Stepwise changes to a nanobody against an anti-sigma factor antagonist from Pelagibacter

The target is the anti-sigma factor antagonist from Pelagibacter, and the binder is a nanobody.

Target sequence: MSYPEKTENDVLIITANGEIDLENSGGLREQIASALDANTAVSIIMSDVAYIDSSGVAALIESKQRAGEGGKEFKIIKPSEAVLSVIKLAKLDSFFDIEN

Starting nanobody, numbered sequentially from its first residue: QVQLVETGGGLVQAGGSLRLSCVASGGTSNINDVGWFRQAPGKERDFVAGIEFYFDSTYYQDSVKGRFTISRDNAKNTVYLQMNSLKPEDTAVYYCKAPYRPSPGSLRQNAVWGRGTLVTVSS

Backbone model:
Amino acid sequence: MSYPEKTENDVLIITANGEIDLENSGGLREQIASALDANTAVSIIMSDVAYIDSSGVAALIESKQRAGEGGKEFKIIKPSEAVLSVIKLAKLDSFFDIEN
Amino acid sequence: QVQLVETGGGLVQAGGSLRLSCVASGGTSNINDVGWFRQAPGKERDFVAGIEFYFDSTYYQDSVKGRFTISRDNAKNTVYLQMNSLKPEDTAVYYCKAPYRPSPGSLRQNAVWGRGTLVTVSS
Repeated sequence: MSYPEKTENDVLIITANGEIDLENSGGLREQIASALDANTAVSIIMSDVAYIDSSGVAALIESKQRAGEGGKEFKIIKPSEAVLSVIKLAKLDSFFDIEN
Repeated sequence: QVQLVETGGGLVQAGGSLRLSCVASGGTSNINDVGWFRQAPGKERDFVAGIEFYFDSTYYQDSVKGRFTISRDNAKNTVYLQMNSLKPEDTAVYYCKAPYRPSPGSLRQNAVWGRGTLVTVSS
């Protein structure tokens, strides 16, 4: 199962929700990778993400790194307080492109 | 507003070297990534090299690996592209790029591009 996608102003936007953990972080990583293969800019809206663990954070790190390898852009949009808390605790808030 | 200015282009013989500079001004604390791109006549812009500032990770297109080195000087808000062992195929206008958001809360993400600097490699 993949999250909804929409293209807006040449950016492919993925809208994530629910819990992102070991059960689905691999699918998310693959969805973002496919989006980055076909687009120069990908954003993920995370306002409805209630929970994320270390496997979900690893998927986001890998996605940003994959974007960098292709000279592409990867952005996190409106992370929920749960997501933002985890990113800040891991001290990754300057690594990711985050739009609140 | 962030502005990017490239310098260091010119005419060089094959096998030679050039160092390009990308100097950033205005709002530079919002820049965490810089990429170099190039556009040969009649071609689309192609990625050349990139650097992200958090881990200092560097990225290179396969055709330039081992010949080009991207680096930065944070004190001067400058990213460099050292180009060694230049080939006629490297002839292009070289651009630097950084991500930019035009307003708080925008879903729209724009790139900031420099005006470019011409590199010509003669055989």

The structures described here were computed, and so was every verdict on whether a change strengthened, weakened or preserved binding; none of it was measured.

The first step made Tyr54Arg + Tyr59Thr, both in CDR2. With this pair, the association of the binder with the target was predicted to deteriorate badly, and the starting design remained the running best. Tyr54 had hydrogen-bonded through its side chain to the backbone of the target's Lys91 and packed against Lys91, Leu92, Ser94 and Phe95, while Tyr59 lay on the target's Gly68 and Glu69. The altered complex was not predicted firmly enough to read new contacts. A likely reason is that both changes removed an aromatic ring from the interface.

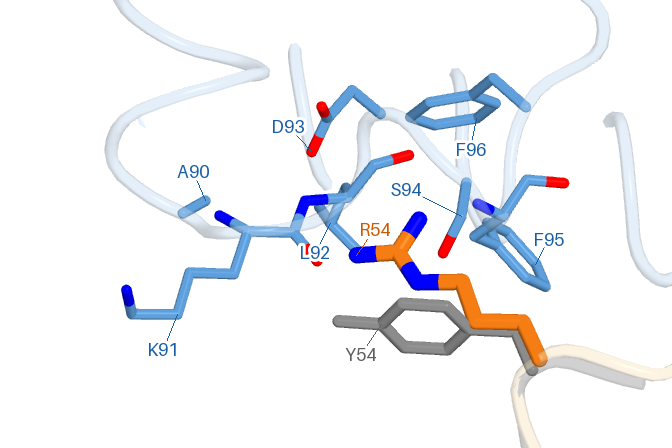
Tyr54Arg laid onto the earlier design's pose, with the old side chain gray, the new one orange and target residues Ala90 to Phe96 blue. Only one of the repeated predictions is pictured each time, with dashes for its possible hydrogen bonds; the discussion ignores those that don't recur across predictions.

The next step joined Tyr59Val in CDR2 to Arg101Glu in CDR3. Making Tyr59Val + Arg101Glu in this binder sent predicted binding sharply down, so the pair was dropped. Arg101 had formed a salt bridge with the target's Asp97 and packed on its Glu99; Tyr59 had covered Gly68 and Glu69. No dependable contacts could be assigned to either replacement. Glu101 would put a negative charge beside two acidic target residues, which may account for part of the loss.

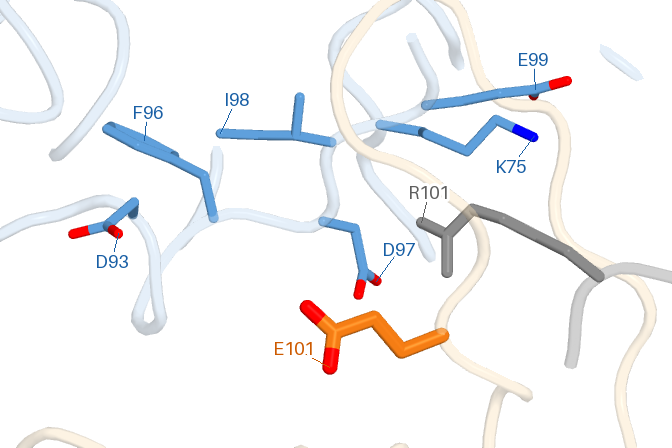
Arg101Glu laid onto the earlier design's pose, with target residues Lys75, Asp93, Phe96, Asp97, Ile98 and Glu99.

The third step was Tyr54Asp in CDR2 with Gly105Val in CDR3. The predicted effect of Tyr54Asp + Gly105Val on target engagement was a large reduction relative to the running best, which stayed unchanged. Tyr54 still had its hydrogen bond to the Lys91 backbone and its packing on the loop around Phe95, whereas Gly105 had only grazed the target's Lys78, Glu99 and Asn100. The model gave no reliable placement for the new side chains. Aspartate's charge might seem suited to nearby Lys91, but it has no ring to replace tyrosine's packing surface, and that probably mattered more.

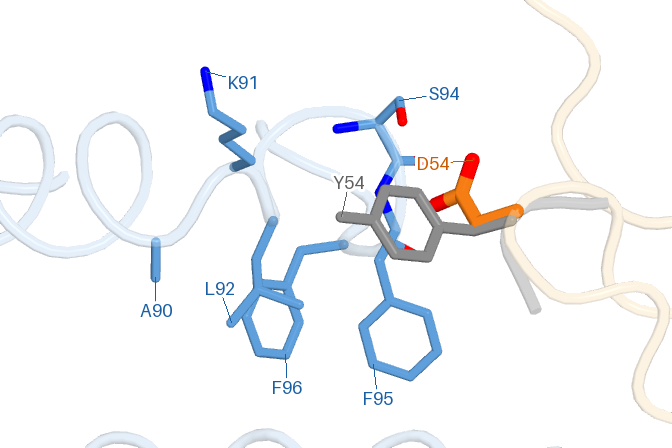
Tyr54Asp laid onto the earlier design's pose, with target residues Ala90, Lys91, Leu92, Ser94, Phe95 and Phe96.

The step after that altered two neighbors in CDR3, Ser106Arg + Leu107Tyr. This pair appeared to impair binding to the target severely, again by prediction, and was not kept. The backbones of Ser106 and Leu107 had both hydrogen-bonded to the target's Glu99, and the Leu107 side chain had packed on Ile77. What replaced those contacts could not be read with confidence. Both new side chains are much larger than the old ones, so crowding is a plausible cause.

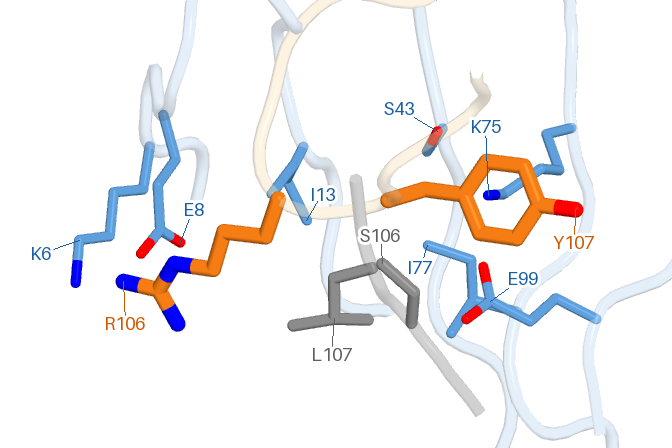
Ser106Arg and Leu107Tyr laid onto the earlier design's pose, with target residues Lys6, Glu8, Ile13, Ser43, Lys75, Ile77 and Glu99.

The fifth step returned to CDR2 with Tyr54His + Tyr59Phe. With these changes, the association of the binder with the target was predicted to hold at about the same level; the running best was left as it was, with both tyrosines. His54 kept the side-chain hydrogen bond to the Lys91 backbone and the packing on Leu92 and Phe95, and added a hydrogen bond to the target's Ser94. Phe59 lay on Gly68 and Glu69 just as Tyr59 had. Both replacements are aromatic, which fits the preserved contacts.

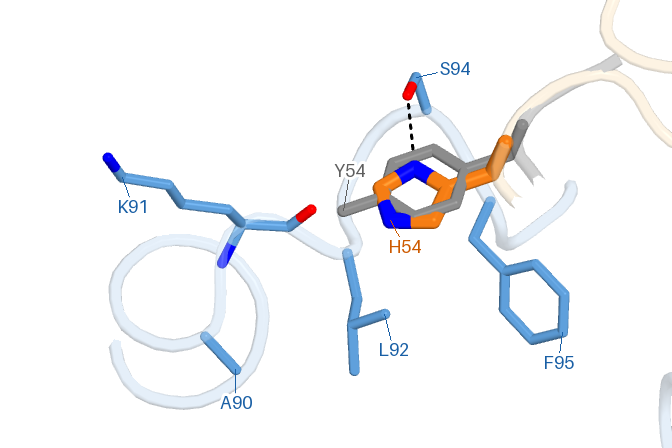
Tyr54His in its predicted complex, with target residues Ala90, Lys91, Leu92, Ser94 and Phe95.

Next came Phe55Leu in CDR2 with Arg108Asn in CDR3. Making Phe55Leu + Arg108Asn caused predicted binding to drop a long way, and neither change was carried forward. Phe55 had packed against the target's Phe95, while Arg108 had made only slight contact with Lys75. The new interface was too uncertain to describe. Leucine is greasy but not aromatic, so it may be a poorer partner for Phe95, although the pairing leaves the share of each change unknown.

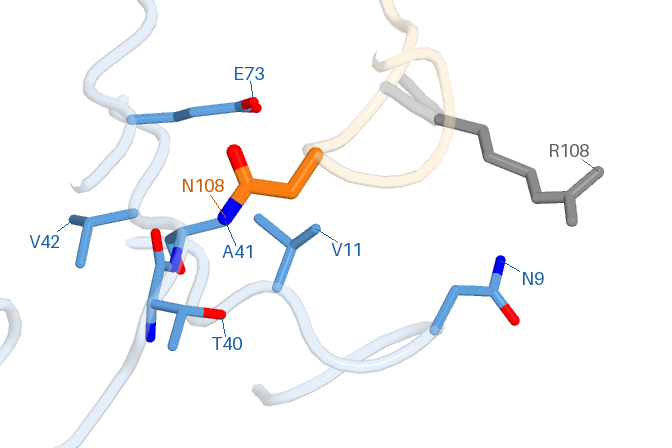
Arg108Asn laid onto the earlier design's pose, with target residues Asn9, Val11, Thr40, Ala41, Val42 and Glu73.

The seventh step changed two CDR3 positions, Arg101Pro + Gln109Ala. The predicted effect of this pair on target engagement was a clear improvement relative to the running best, and both changes were carried forward. Pro101 lost the salt bridge to Asp97 and the packing on Glu99, and had no lasting contact of its own. Gln109 had packed on the target's Lys75; Ala109 merely brushed Val11, Ala41, Glu73 and Lys75. Elsewhere, Pro102 came to pack on Glu99 and Arg108 on Asn9. These modest gains do not clearly explain the result.

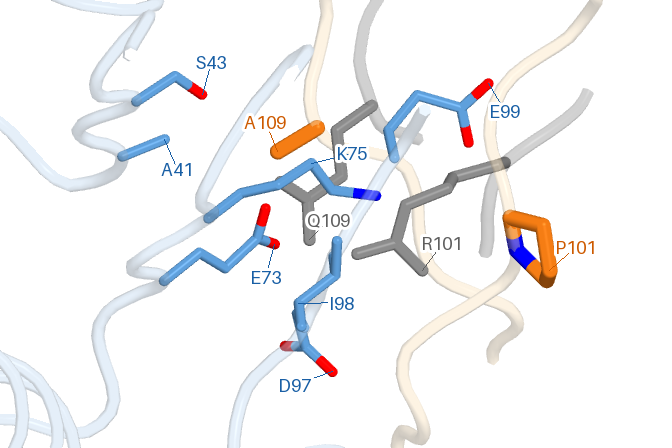
Arg101Pro and Gln109Ala in the predicted complex, with target residues Ala41, Ser43, Glu73, Lys75, Asp97, Ile98 and Glu99.

The following step paired Asp33Thr in CDR1 with Pro101Lys in CDR3. Asp33Thr + Pro101Lys appeared to impair predicted binding to the target, plainly though not drastically, and the running best kept Asp33 and Pro101. Asp33 had formed a salt bridge with the target's Lys64 while sitting close to the like-charged Asp97; Thr33 had only marginal contact with Lys64. Lys101 found no steady partner. The side chain of Asn32 gained hydrogen bonds to the Phe95 backbone and to Asp97, and the Ser106 backbone gained one to Glu99. Losing the charge pairing with Lys64 may have outweighed these.

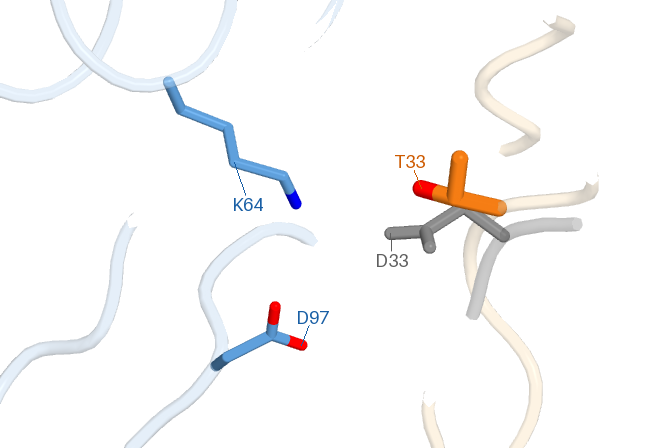
Asp33Thr in its predicted complex, with target residues Lys64 and Asp97.

The ninth step made Pro99Leu + Pro101Lys, both in CDR3. With this pair, the association of the binder with the target was predicted to improve greatly, and both changes joined the running best. Pro99 had packed on Asp97, and Leu99 made no steady contact. Lys101, by contrast, now hydrogen-bonded through its side chain to the backbones of the target's Asp93 and Phe96. The pose also shifted: the backbones of Leu107 and Arg108 paired with that of Ile98, and Leu107 packed on Ile98. Asp33 moved away from Asp97, while Phe37 lost its packing on Gly71 and Pro102 its packing on Glu99. The new polar and backbone contacts probably underlie the gain, but it cannot be assigned to either change alone.

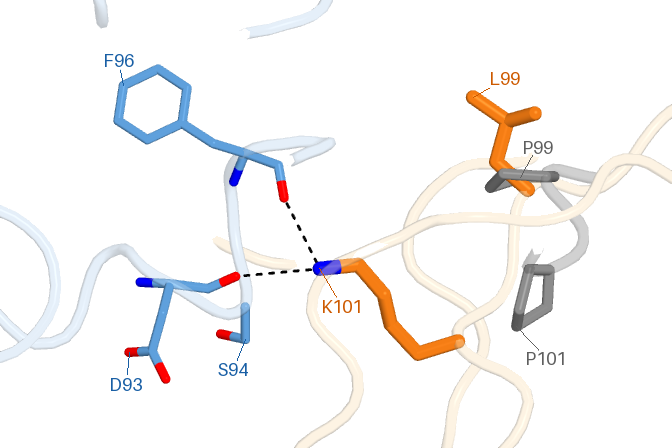
Pro99Leu and Pro101Lys, with the old binder laid onto the new pose and target residues Asp93, Ser94 and Phe96.

The next step was Glu52Ser + Tyr59His, both in CDR2. Making these two changes took predicted binding far down, and the running best stood. Glu52 had packed on the target's Phe95, and Tyr59 on Gly68 and Glu69. No trustworthy arrangement emerged for the new residues. Serine is shorter than glutamate and would offer Phe95 less surface, a possible contributor.

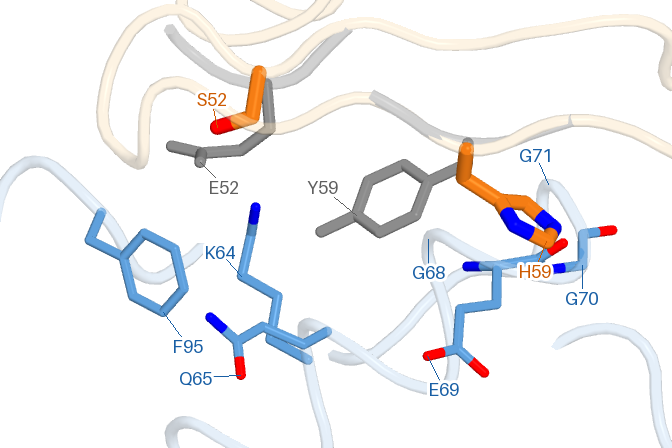
Glu52Ser and Tyr59His laid onto the earlier design's pose, with target residues Lys64, Gln65, Gly68, Glu69, Gly70, Gly71 and Phe95.

Then came Tyr59Asn in CDR2 with Leu107Phe in CDR3. The predicted effect of Tyr59Asn + Leu107Phe on target engagement was a large reduction relative to the running best, so neither was adopted. Tyr59 had kept its place on Gly68 and Glu69, and Leu107 had its packing on Ile98 and its backbone pairing there. The contacts of the changed complex could not be trusted. The larger phenylalanine may have fitted poorly where leucine had settled, but Tyr59Asn could equally be to blame.

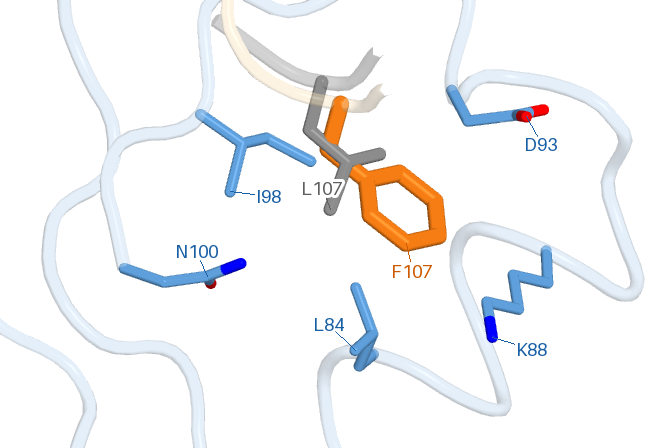
Leu107Phe, with target residues Leu84, Lys88, Asp93, Ile98 and Asn100.

Another step combined Glu52Ala in CDR2 with Arg108Tyr in CDR3. Glu52Ala + Arg108Tyr appeared to impair predicted binding to the target heavily, and the running best was retained. Glu52 had been packing on Phe95. Arg108 sat near the like-charged Lys75 but held a backbone-to-backbone hydrogen bond with Ile98. Neither new residue could be placed confidently. Alanine's small side chain would leave Phe95 less covered, which may have contributed; removing the like charge at position 108 did not rescue the pair.

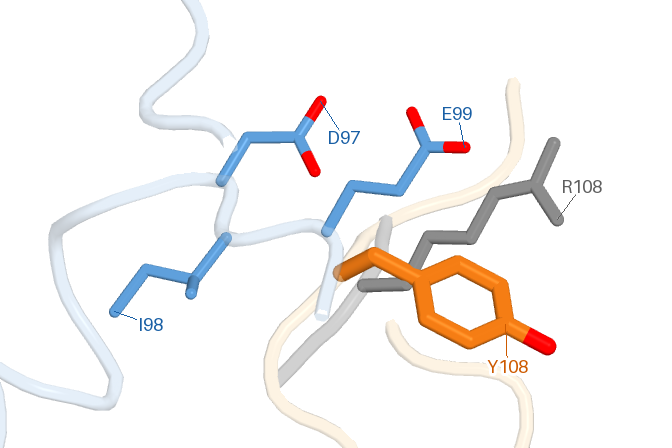
Arg108Tyr laid onto the earlier design's pose, with target residues Asp97, Ile98 and Glu99.

The thirteenth step made Glu52Asp in CDR2 and Gly105Asp in CDR3. With Glu52Asp + Gly105Asp, the association of the binder with the target was predicted to deteriorate, by a plain margin, and the pair was set aside. Asp52 kept only a faint contact with Phe95 where Glu52 had packed, though Phe55 gained packing on the target's Ile61. Position 105 had no steady contact before or after. Aspartate has the same charge as glutamate but a shorter side chain, so lost reach is a reasonable explanation.

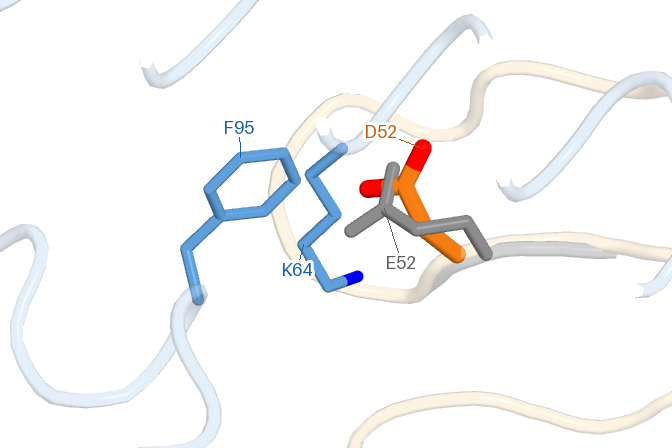
Glu52Asp in its predicted complex, with target residues Lys64 and Phe95.

Tyr59Lys in CDR2 and Arg108Lys in CDR3 followed. Making Tyr59Lys + Arg108Lys sent predicted binding far down, and the running best did not change. Yet Lys59 still packed on Gly68 and Glu69 and added a salt bridge with Glu69. Lys108 preserved the backbone pairing with Ile98 and gained packing on Glu99. On paper these contacts look as good as the old ones, so they do not explain the loss.

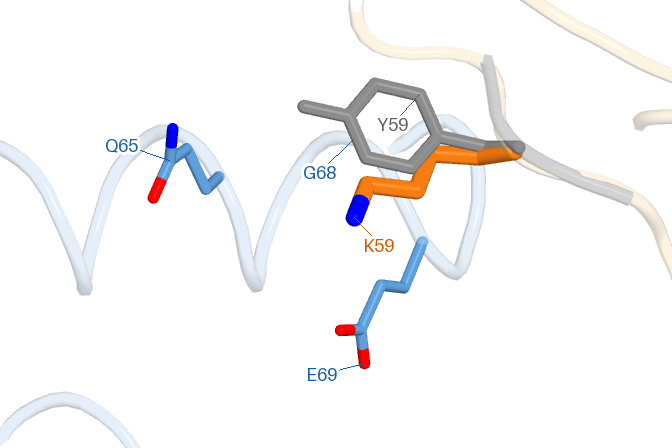
Tyr59Lys in its predicted complex, with target residues Gln65, Gly68 and Glu69.

The next step changed Leu107Trp + Ala109His, both in CDR3. The predicted effect of this pair on target engagement was a plain reduction relative to the running best, which kept Leu107 and Ala109. Trp107 packed on Leu84, Asp93 and Ile98 and retained the backbone pairing with Ile98. His109 kept Ala109's backbone hydrogen bond to Asp97 and packing there, and its side chain added hydrogen bonds to the backbones of Ser94 and Phe96. Lys101, however, lost its hydrogen bonds to the backbones of Asp93 and Phe96. The bulkier side chains may have displaced it.

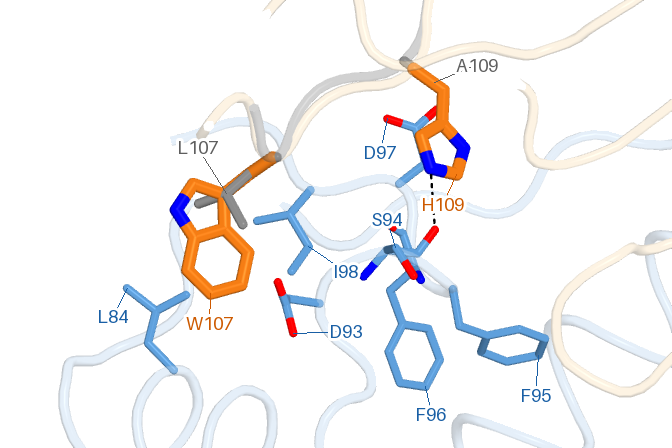
Leu107Trp and Ala109His in the predicted complex, with target residues Leu84, Asp93, Ser94, Phe95, Phe96, Asp97 and Ile98.

The sixteenth step paired Tyr54Ser in CDR2 with Arg108Asn in CDR3. Tyr54Ser + Arg108Asn appeared to impair predicted binding to the target severely, and both were rejected. Tyr54 had been hydrogen-bonding to the Lys91 backbone and packing on Leu92 and Phe95; Arg108 had its backbone pairing with Ile98. The modelled interface was too unsure for any replacement contacts to be listed. Serine is polar but has no ring to cover Leu92 and Phe95, a likely part of the loss.

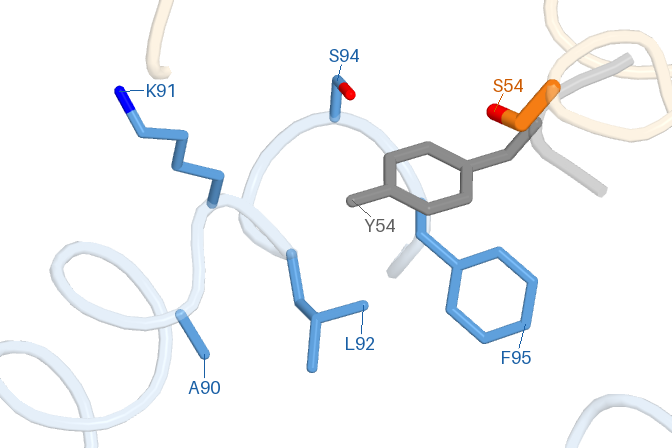
Tyr54Ser laid onto the earlier design's pose, with target residues Ala90, Lys91, Leu92, Ser94 and Phe95.

The best design overall was therefore the one reached at the ninth step. It differs from the start by Pro99Leu, Arg101Lys and Gln109Ala, and its binding is predicted to be far better.

Final nanobody sequence: QVQLVETGGGLVQAGGSLRLSCVASGGTSNINDVGWFRQAPGKERDFVAGIEFYFDSTYYQDSVKGRFTISRDNAKNTVYLQMNSLKPEDTAVYYCKALYKPSPGSLRANAVWGRGTLVTVSS

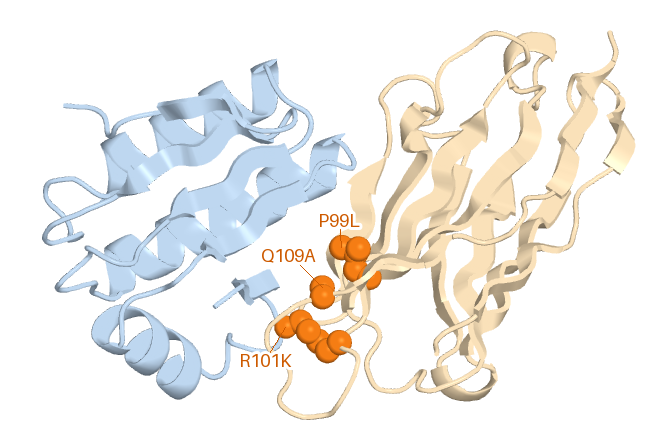
The whole final complex, with the target pale blue, the binder pale orange and the side chains that differ from the start shown as orange spheres.

For this target, the predictions favor a binder that covers the loop around Phe95 with CDR2 and meets the stretch from Asp93 to Ile98 with CDR3. Every step changed two residues at once, so these lessons concern tendencies, not proven single effects. Position 54 favors an aromatic side chain that can also hydrogen-bond to the Lys91 backbone: tyrosine served, histidine held, and arginine, aspartate and serine all appeared in losing pairs. Position 59, over Gly68 and Glu69, favors tyrosine or phenylalanine; threonine, valine, histidine, asparagine and lysine all came with large losses. Glutamate is best kept at position 52, since every shorter replacement accompanied a decline. Phe55 against Phe95 and Asp33 against Lys64 also look worth keeping, each on the evidence of one paired change.

In CDR3, lysine at 101 looks valuable when it reaches the backbones of Asp93 and Phe96, as it did alongside Leu99 but not alongside Thr33. Glutamate there is best avoided beside Asp97 and Glu99. Position 107 favors leucine over the larger aromatics, and position 109 seems to suit small alanine. Arg108 is best left alone despite its nearness to Lys75, because every pair that replaced it lost ground. Phe47 on Gly70 and Gly71, and Lys97 in its salt bridge with Glu73, were never varied; their contacts suggest keeping them, but no step tested that.